The starting design is a 91-residue minibinder set against a DUF4325 domain-containing protein from Hyphomicrobiales. Every structure and binding outcome here is a computed prediction, and none comes from an experiment.

Target sequence: MKIDVAKEFNSYPAGRFPEDGTHNGQRFRDEFLTPAIKDILSSGSNEKLTIDIDGVRSFGSSFLEEAFGGLIRKGIFQKEVVENIIRIHCSKPHLYFFRDAIISYIAEARKETGTELAS

Starting design: SELEKKEKKLYKMQISLSSKVDDDIYKKMSKEAKELYKEAKKIIKENKKPSEEQLKKIWIAVAAVFVRNKKYKDEYEKAMKVFAKVFKANQ

Co-folded model of the target and the binder:
């Protein structure tokens, strides 16, 4: 399964929440990443979700943390699930720094305490 | 023009962020990030009004250093928004 960020979402993903802009991290997490991971999990396959970042011109820092770190921080998926399923594709060296940032935000994320545990 | 004003603003923000690279930050940078940073500094040294291509090259170096930097996160985020406005307007 593949998501082409530039073609399917935006070339300048930025902002954390809807009040920050249309192509924000919460939106990418909830409308693109979460449904795709759920579909893979429900299929019972060993399929991966490839996030293609070729064509993206830049990423905001808060965008990356909310979209990718937020998968774990909000308790949507376990870290091990996200790390097993998500693959970042980029063929251009200048995008490697964004790939590394995404990987780091996932690895550094911790589930927040609160409402997720109560439900 | 409004675009020229935004380009000048972006360049000032890029210079400011580039000046934040001290010995501790530089030491931890990858070889590739160091090469990008050296090219960016040369552009800044030699140009009062860089071309759009040069502004893009500097931005790549800035992003390579600062997209994960906790200390300068807010400055990076503000600069990213101006970068996006400059280069969306040119499409």
């Amino acid at each position: 399964m593949k998501i082409d960020v530039a073609k399917e979402f935006n070339s300048y993903p930025a902002g954390r929440f809807p009040e920050d802009g249309t192509h924000n991290g919460q939106r990418f997490r909830d409308e693109f990443l979460t449904p795709a991971i759920k579909d893979i999990l429900s299929s019972g396959s060993n399929e991966k979700l490839t996030i293609d970042i070729d064509g993206v011109r830049s990423f905001g820092s808060s965008f990356l943390e909310e979209a990718f770190g937020g998968l774990i921080r909000k308790g949507i998926f376990q870290k091990e699930v996200v790390e097993n399923i998500i693959r970042i594709h980029c063929s251009k060296p200048h995008l490697y720094f964004f790939r590394d940032a995404i990987i780091s935000y996932i690895a550094e994320a911790r589930k927040e305490t609160g409402t997720e545990l109560a439900s | 023009s409004e675009l020229e004003k935004k380009e000048k603003k972006l360049y000032k923000m890029q210079i400011s962020l580039s000046s934040k690279v001290d010995d501790d930050i530089y030491k931890k940078m990858s070889k590739e990030a160091k090469e990008l940073y050296k090219e960016a500094k040369k552009i800044i040294k030699e140009n009062k009004k860089p071309s759009e291509e040069q502004l893009k090259k500097i931005w790549i170096a800035v992003a390579a250093v600062f997209v994960r930097n906790k200390k300068y996160k807010d400055e990076y985020e503000k600069a990213m928004k101006v970068f996006a406005k400059v280069f969306k307007a040119n499409q």

The binder sits mainly on its fourth and fifth helices. Helix 4 and the loop after it, helped by helix 3, cover a helical stretch of the target that carries H94, F97 and F98. Helix 5 lies across target Y12 and the segment from R57 to S62, where a loop runs into a helix. Each mutant is made from the best design so far, called the parent.

Problem: Binder F83, in helix 5, rests against target Y12, R57 and S58. Which is predicted to bind more tightly, the parent or a mutant with F to L at position 83?

Solution: The parent, by far. The mutant has no reliable pose, perhaps because leucine cannot fill the space the ring occupies.

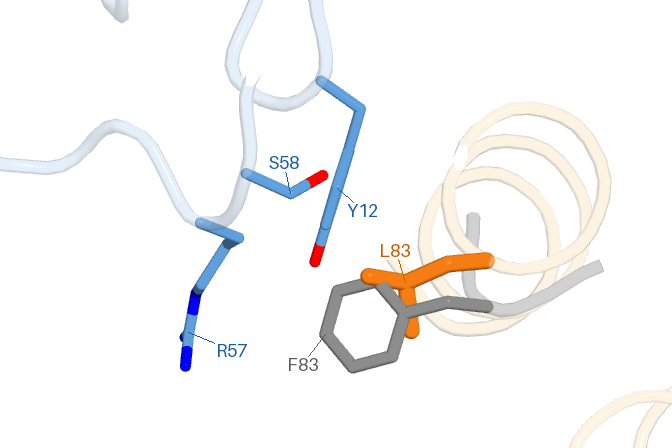
F to L at position 83, with the old side chain gray, the new one orange, and target Y12, R57 and S58 blue. In every panel, a dashed line is a polar contact in that particular model; only those that persist from model to model count as bonds in the text.

Problem: In binder helix 5, M80 touches target Y12, A14, S58 and F59, and K88 touches Y12. Does M to N at position 80, with K to H at position 88, enhance predicted binding?

Solution: No, it greatly reduces it, leaving no dependable placement. Short, polar asparagine probably suits methionine's niche poorly, though either swap could be responsible.

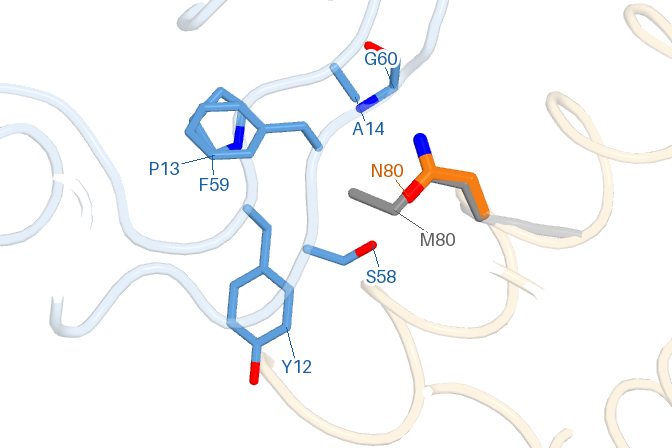
M to N at position 80 in the parent's pose, near target Y12, A14, S58 and F59.

Problem: Binder loop residue R68 touches target A101, hydrogen-bonds to S104 and forms a salt bridge with E108. Binder K73, in helix 5, sits near the like-charged target R16. What is the predicted outcome of R to E at position 68 with K to T at position 73?

Solution: A large reduction, with no settled pose. Glutamate may repel target E108, outweighing any relief from removing the lysine.

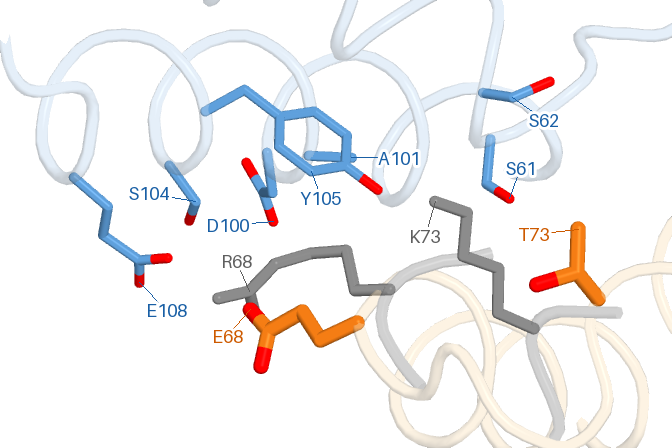
R to E at position 68 and K to T at position 73, with target S61, S104 and E108.

Problem: Binder A33 in helix 3 and A64 in helix 4 both touch target F97. Is the parent or a mutant with A to L at position 33 and A to W at position 64 expected to bind more tightly?

Solution: The parent, by a wide margin. The mutant cannot be placed reliably, and the added bulk may crowd target F97.

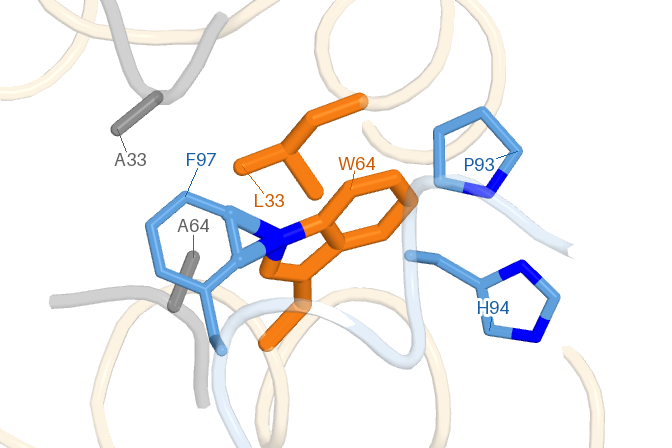
A to L at position 33 and A to W at position 64, beside target P93, H94 and F97.

Problem: Binder loop residue S30 only grazes target F97. Does S to F at position 30 enhance predicted binding?

Solution: No, it reduces it sharply, and no clear pose emerges. So faint an original contact does not explain the loss.

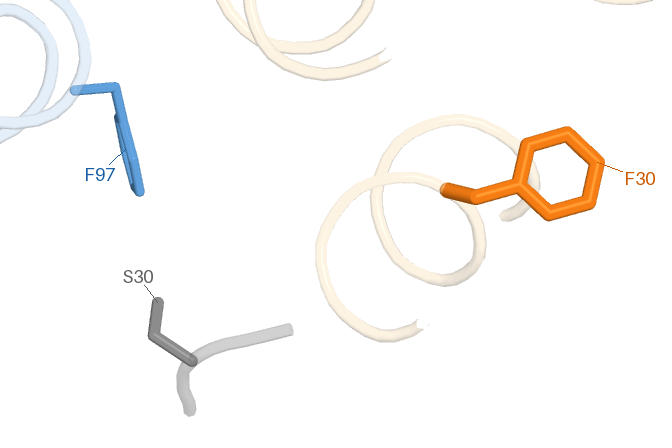
S to F at position 30 in the parent's pose, near target F97.

Problem: Binder A63 in helix 4 meets target F98, and binder F87 in helix 5 meets target Y12. What is the predicted outcome of A to V at position 63 with F to D at position 87?

Solution: An improvement, and this mutant becomes the parent. V63 still touches target F98, while D87 keeps contact with target Y12, hydrogen-bonds to it and forms a salt bridge with R57. Elsewhere, binder E77 gains a hydrogen bond to target S61, and binder W59 and V67 each lose one. Fuller packing and the new charge pair may both help, but their effects cannot be separated.

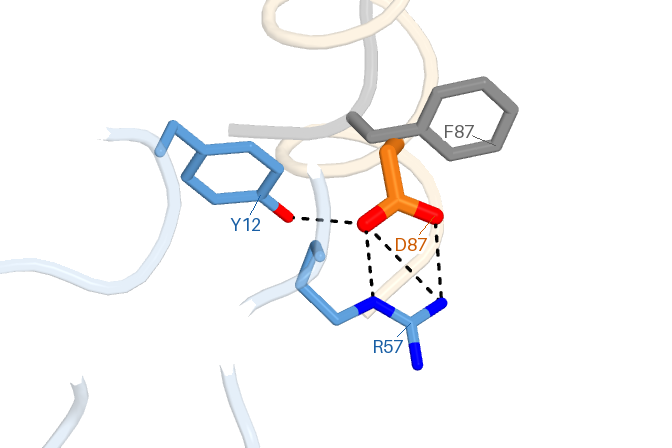
F to D at position 87, with target Y12 and R57.

Problem: Binder Y76, in helix 5, hydrogen-bonds to the backbone of target F59 and leans on S61. Compare Y to Q at position 76 with the parent: which has the tighter modelled binding?

Solution: The parent, by far. The mutant lacks a convincing pose. Glutamine can donate hydrogen bonds, but probably misses the ring's reach and packing surface.

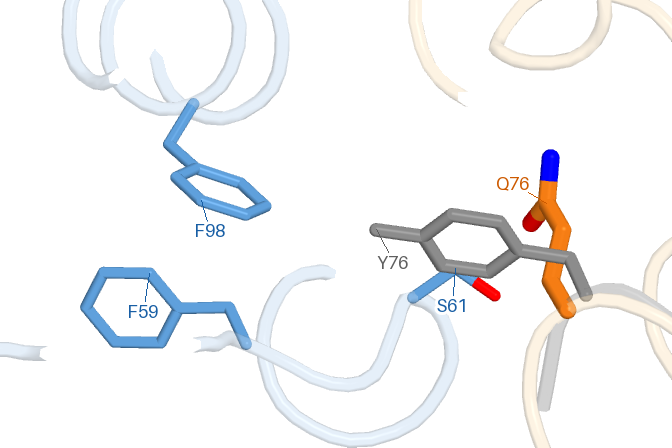
Y to Q at position 76 in the parent's pose, with target F59, S61 and F98.

Problem: Binder K88 lies against target Y12, and the binder's terminal Q91 brushes target Y12 and R57. Does K to I at position 88, with Q to Y at position 91, enhance predicted binding?

Solution: No, it greatly reduces it, and the placement becomes uncertain. Branched isoleucine may fit less well than flexible lysine, but the contacts offer no firm explanation.

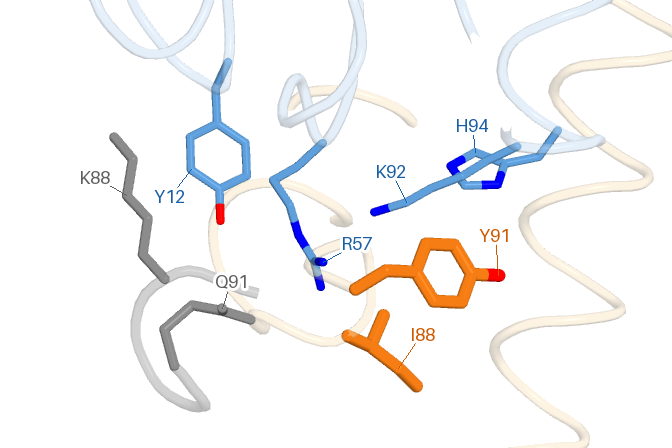
K to I at position 88 and Q to Y at position 91 in the parent's pose, near target Y12 and R57.

Problem: Binder D87 bonds with target Y12 and R57, and binder K88 touches that same tyrosine. What is the computed outcome of D to E at position 87 with K to Q at position 88?

Solution: A large reduction. Yet E87 keeps the hydrogen bond and salt bridge, and Q88 still touches target Y12. Binder E77 loses a hydrogen bond to target S61 while other contacts appear, so the contacts do not account for the drop.

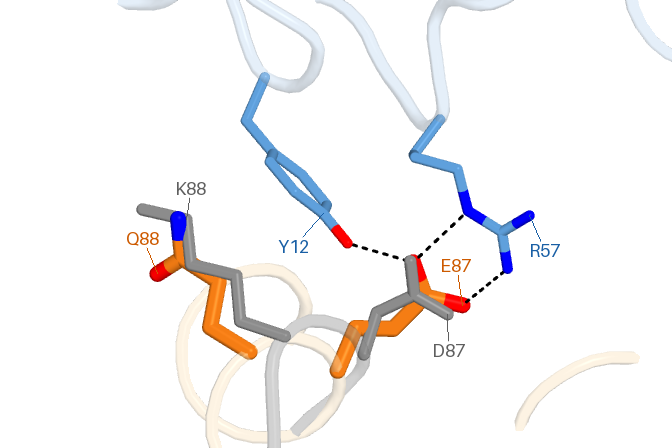
D to E at position 87 and K to Q at position 88, with target Y12 and R57.

Problem: Binder E77, in helix 5, touches target G60 and hydrogen-bonds to the S61 side chain and the backbone of S61 and S62. Which is predicted to bind more tightly, the parent or the mutant with E to Q at position 77?

Solution: The parent, by a long way, as the mutant finds no reliable pose. Glutamine is nearly the same size, so charge is the likely difference. Backbone NH groups at the start of a helix, as here, favor a carboxylate partner.

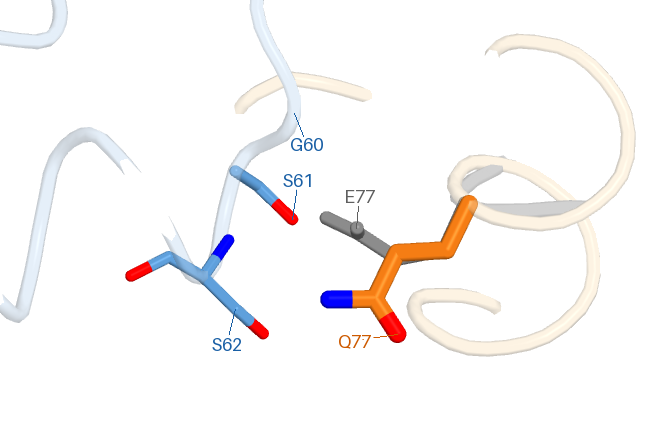
E to Q at position 77 in the parent's pose, with target G60, S61 and S62.

Problem: Binder A64 touches target F97, and binder K88 touches target Y12. Does A to F at position 64, with K to I at position 88, enhance modelled binding?

Solution: No, it falls steeply, with no trustworthy pose. Crowding at target F97 is again plausible, but I88 also appears in an earlier poor mutant.

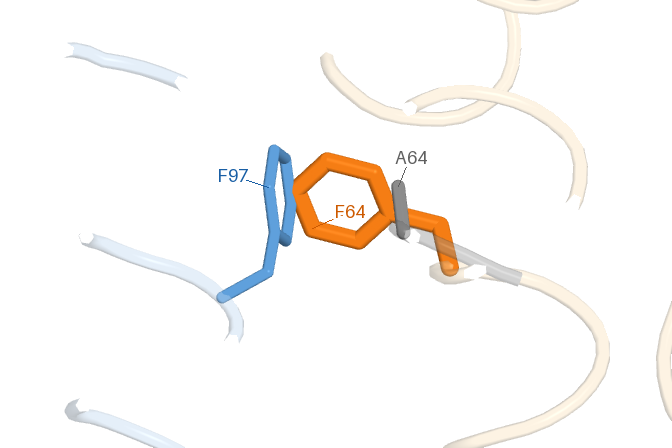
A to F at position 64 in the parent's pose, beside target F97.

Problem: Binder E77 caps the target helix at S61 and S62. What is the predicted outcome of E to Y at position 77?

Solution: A large reduction, without a clear pose. A bulky, neutral ring probably cannot replace the carboxylate against the backbone.

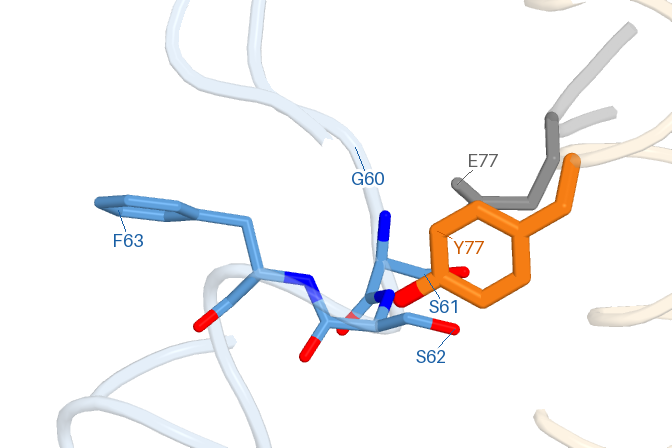
E to Y at position 77 in the parent's pose, with target G60 through F63.

Problem: Binder Y76 contacts target F59 and S61, and binder A84, also in helix 5, meets target Y12. Is the parent or a mutant with Y to K at position 76 and A to Y at position 84 expected to bind more tightly?

Solution: The parent, by far. The mutant has no dependable placement. Losing one ring may leave a gap, and adding another may crowd target Y12.

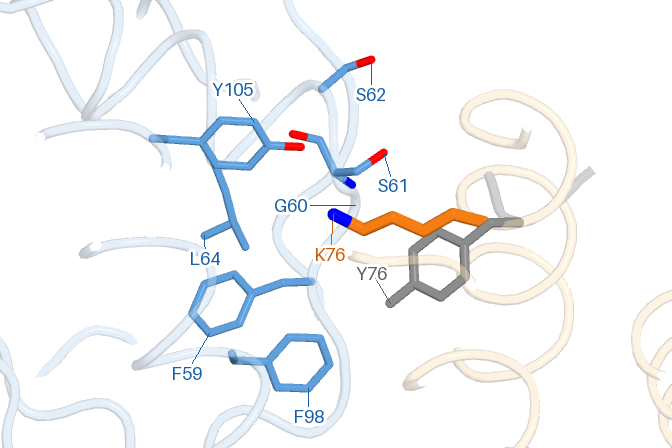
Y to K at position 76 in the parent's pose, near target F59, S61 and F98.

Problem: Binder R68 lies along target A101, S104 and Y105 and pairs with E108, while binder D87 engages target Y12 and R57. Does R to H at position 68, with D to E at position 87, enhance predicted binding?

Solution: No, it greatly reduces it, and the pose is unresolved. Shorter, mostly neutral histidine probably loses the salt bridge, though E87 may also contribute.

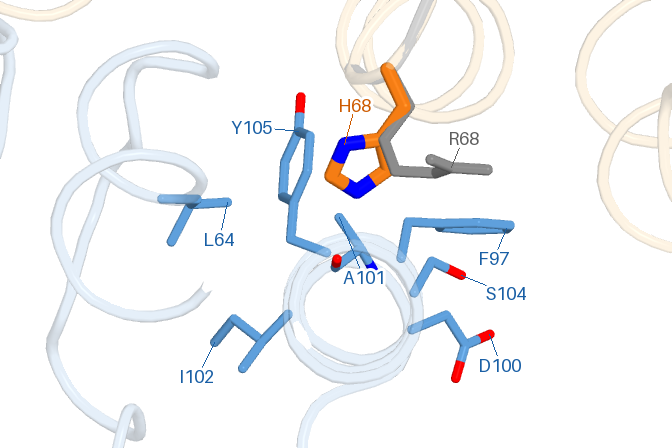
R to H at position 68 in the parent's pose, near target A101, S104 and Y105.

Problem: Binder E77 bonds to target S61 and S62, and binder Q91 skims target Y12 and R57. What is the computed outcome of E to D at position 77 with Q to V at position 91?

Solution: An improvement, and both swaps carry forward. D77 keeps both backbone bonds and trades the side-chain bond with target S61 for one with S62. Binder V67 regains its backbone bond to target S61, and binder K81 reaches target A14. V91 only grazes target R57, so a better fit of the shorter acid seems the likelier cause, although neither swap is tested alone.

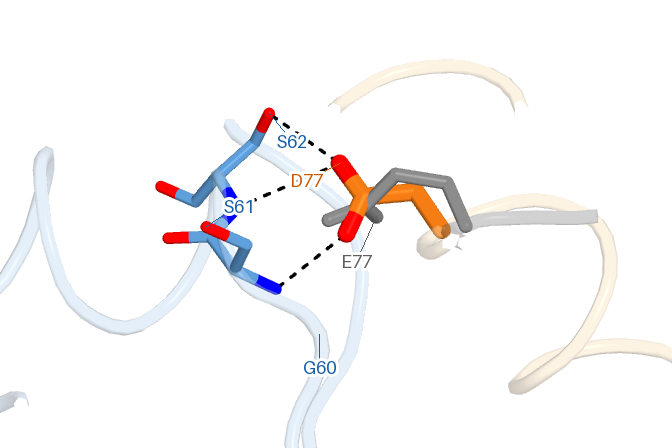
E to D at position 77, with target G60, S61 and S62.

Problem: Binder V63 touches target F98, and binder D87 bonds with target Y12 and R57. Compare the parent with V to F at position 63 plus D to M at position 87: which is predicted to bind more tightly?

Solution: The parent does. The mutant shifts on the target, F63 makes no lasting contact, and M87 touches target Y12 without either polar bond. The ring may be too large for its site, and methionine cannot pair with target R57.

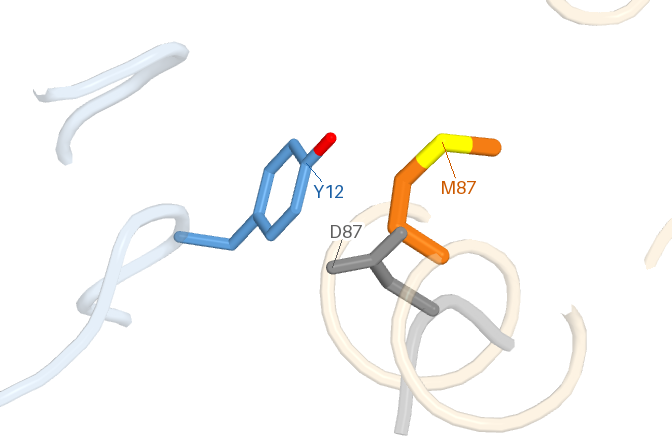
D to M at position 87 beside target Y12, with the parent overlaid on the mutant's pose.

Problem: Binder E52, in helix 4, has no consistent contact with the target. Does E to Y at position 52 enhance predicted binding?

Solution: Yes, it does, and this mutant becomes the parent. Y52 hydrogen-bonds to target R57, probably thanks to tyrosine's longer reach. Binder W59 regains its bond to target S58, although a few packing contacts go and binder K56 nears the like-charged target R57.

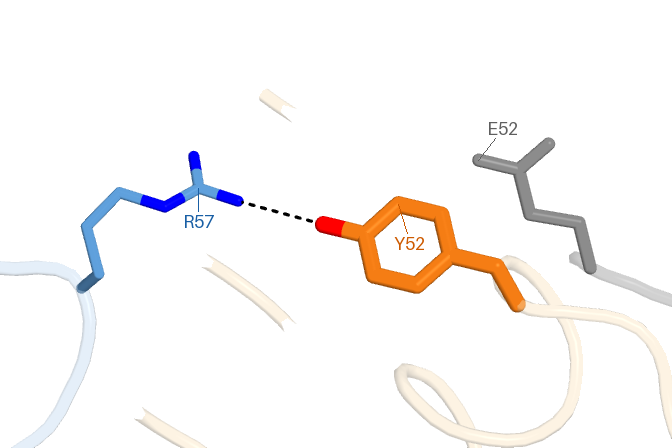
E to Y at position 52 beside target R57, with the earlier binder overlaid on the mutant's pose.

Problem: Binder A64 rests on target F97, and binder D87 links target Y12 and R57. What is the modelled outcome of A to Y at position 64 with D to I at position 87?

Solution: A large reduction, with no settled pose. The ring may crowd target F97, while isoleucine can make neither of aspartate's polar bonds.

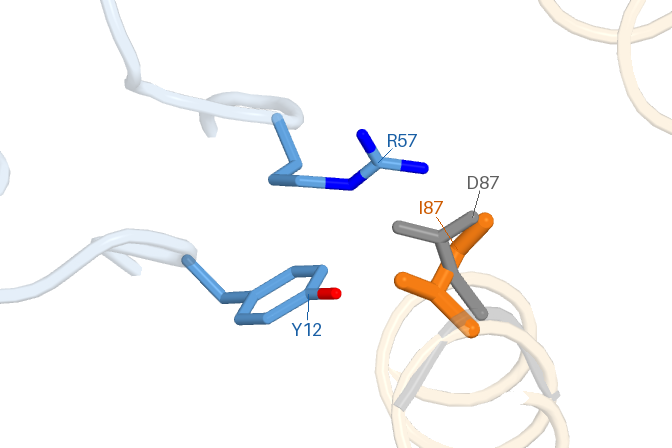
D to I at position 87 in the parent's pose, with target Y12 and R57.

Problem: Binder K73 sits near target R16, and binder D77 bonds to target S61 and S62. Which is expected to bind more tightly, the parent or a mutant with K to V at position 73 and D to T at position 77?

Solution: The parent, by a wide margin. Both new residues merely brush the two serines, and binder V67 loses its backbone bond to target S61. Loss of the carboxylate is the likely cause, in line with the other neutral swaps at 77, though V73 may share the blame.

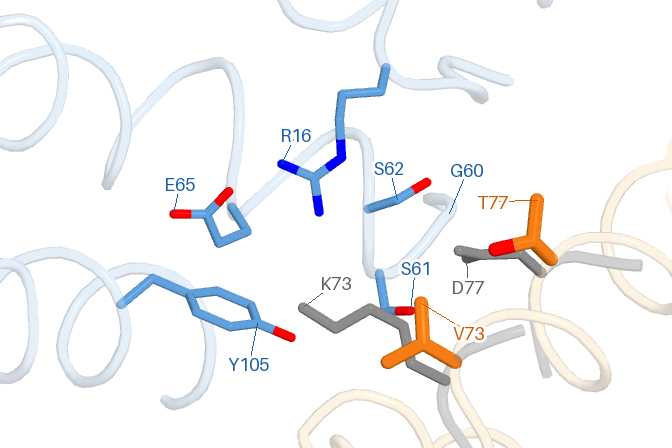
K to V at position 73 and D to T at position 77, with target R16, S61 and S62.

The best design overall carries Y52, V63, D77, D87 and V91. It is predicted to bind far better than the start, and its interface is modelled with confidence.

Final design: SELEKKEKKLYKMQISLSSKVDDDIYKKMSKEAKELYKEAKKIIKENKKPSYEQLKKIWIAVVAVFVRNKKYKDEYDKAMKVFAKVDKANV

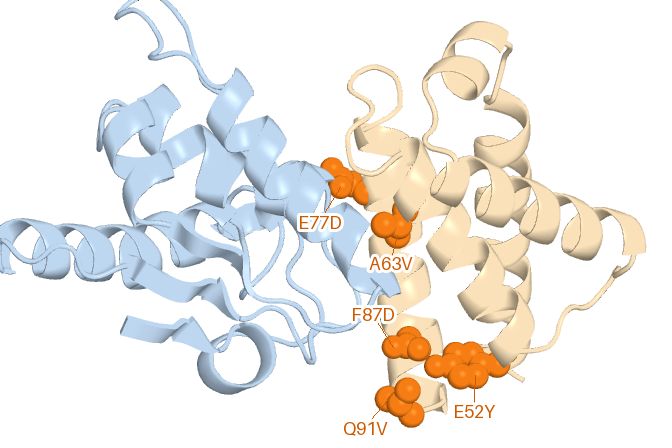
The final complex, with the target pale blue, the binder pale orange and side chains that differ from the start as orange spheres.

The predictions favor a binder with an acid at position 77, aspartate in the best design, facing the backbone of target S61 and S62. They also favor tyrosine at 76 for the backbone of target F59, phenylalanine at 83 against target S58, and tyrosine at 52 reaching target R57. With support only from paired swaps, they prefer aspartate at 87 for target Y12 and R57, methionine at 80 and lysine at 88 around target Y12, arginine at 68 near target S104, and small nonpolar residues at 63 and 64 against target F98 and F97.

They disfavor neutral side chains at binder position 77, loss of the rings at 76 or 83, phenylalanine at 30, and probably aromatic bulk at 63 or 64. Even a similar side chain needs checking, since both mutants with glutamate at 87 are predicted to bind far worse than their parent.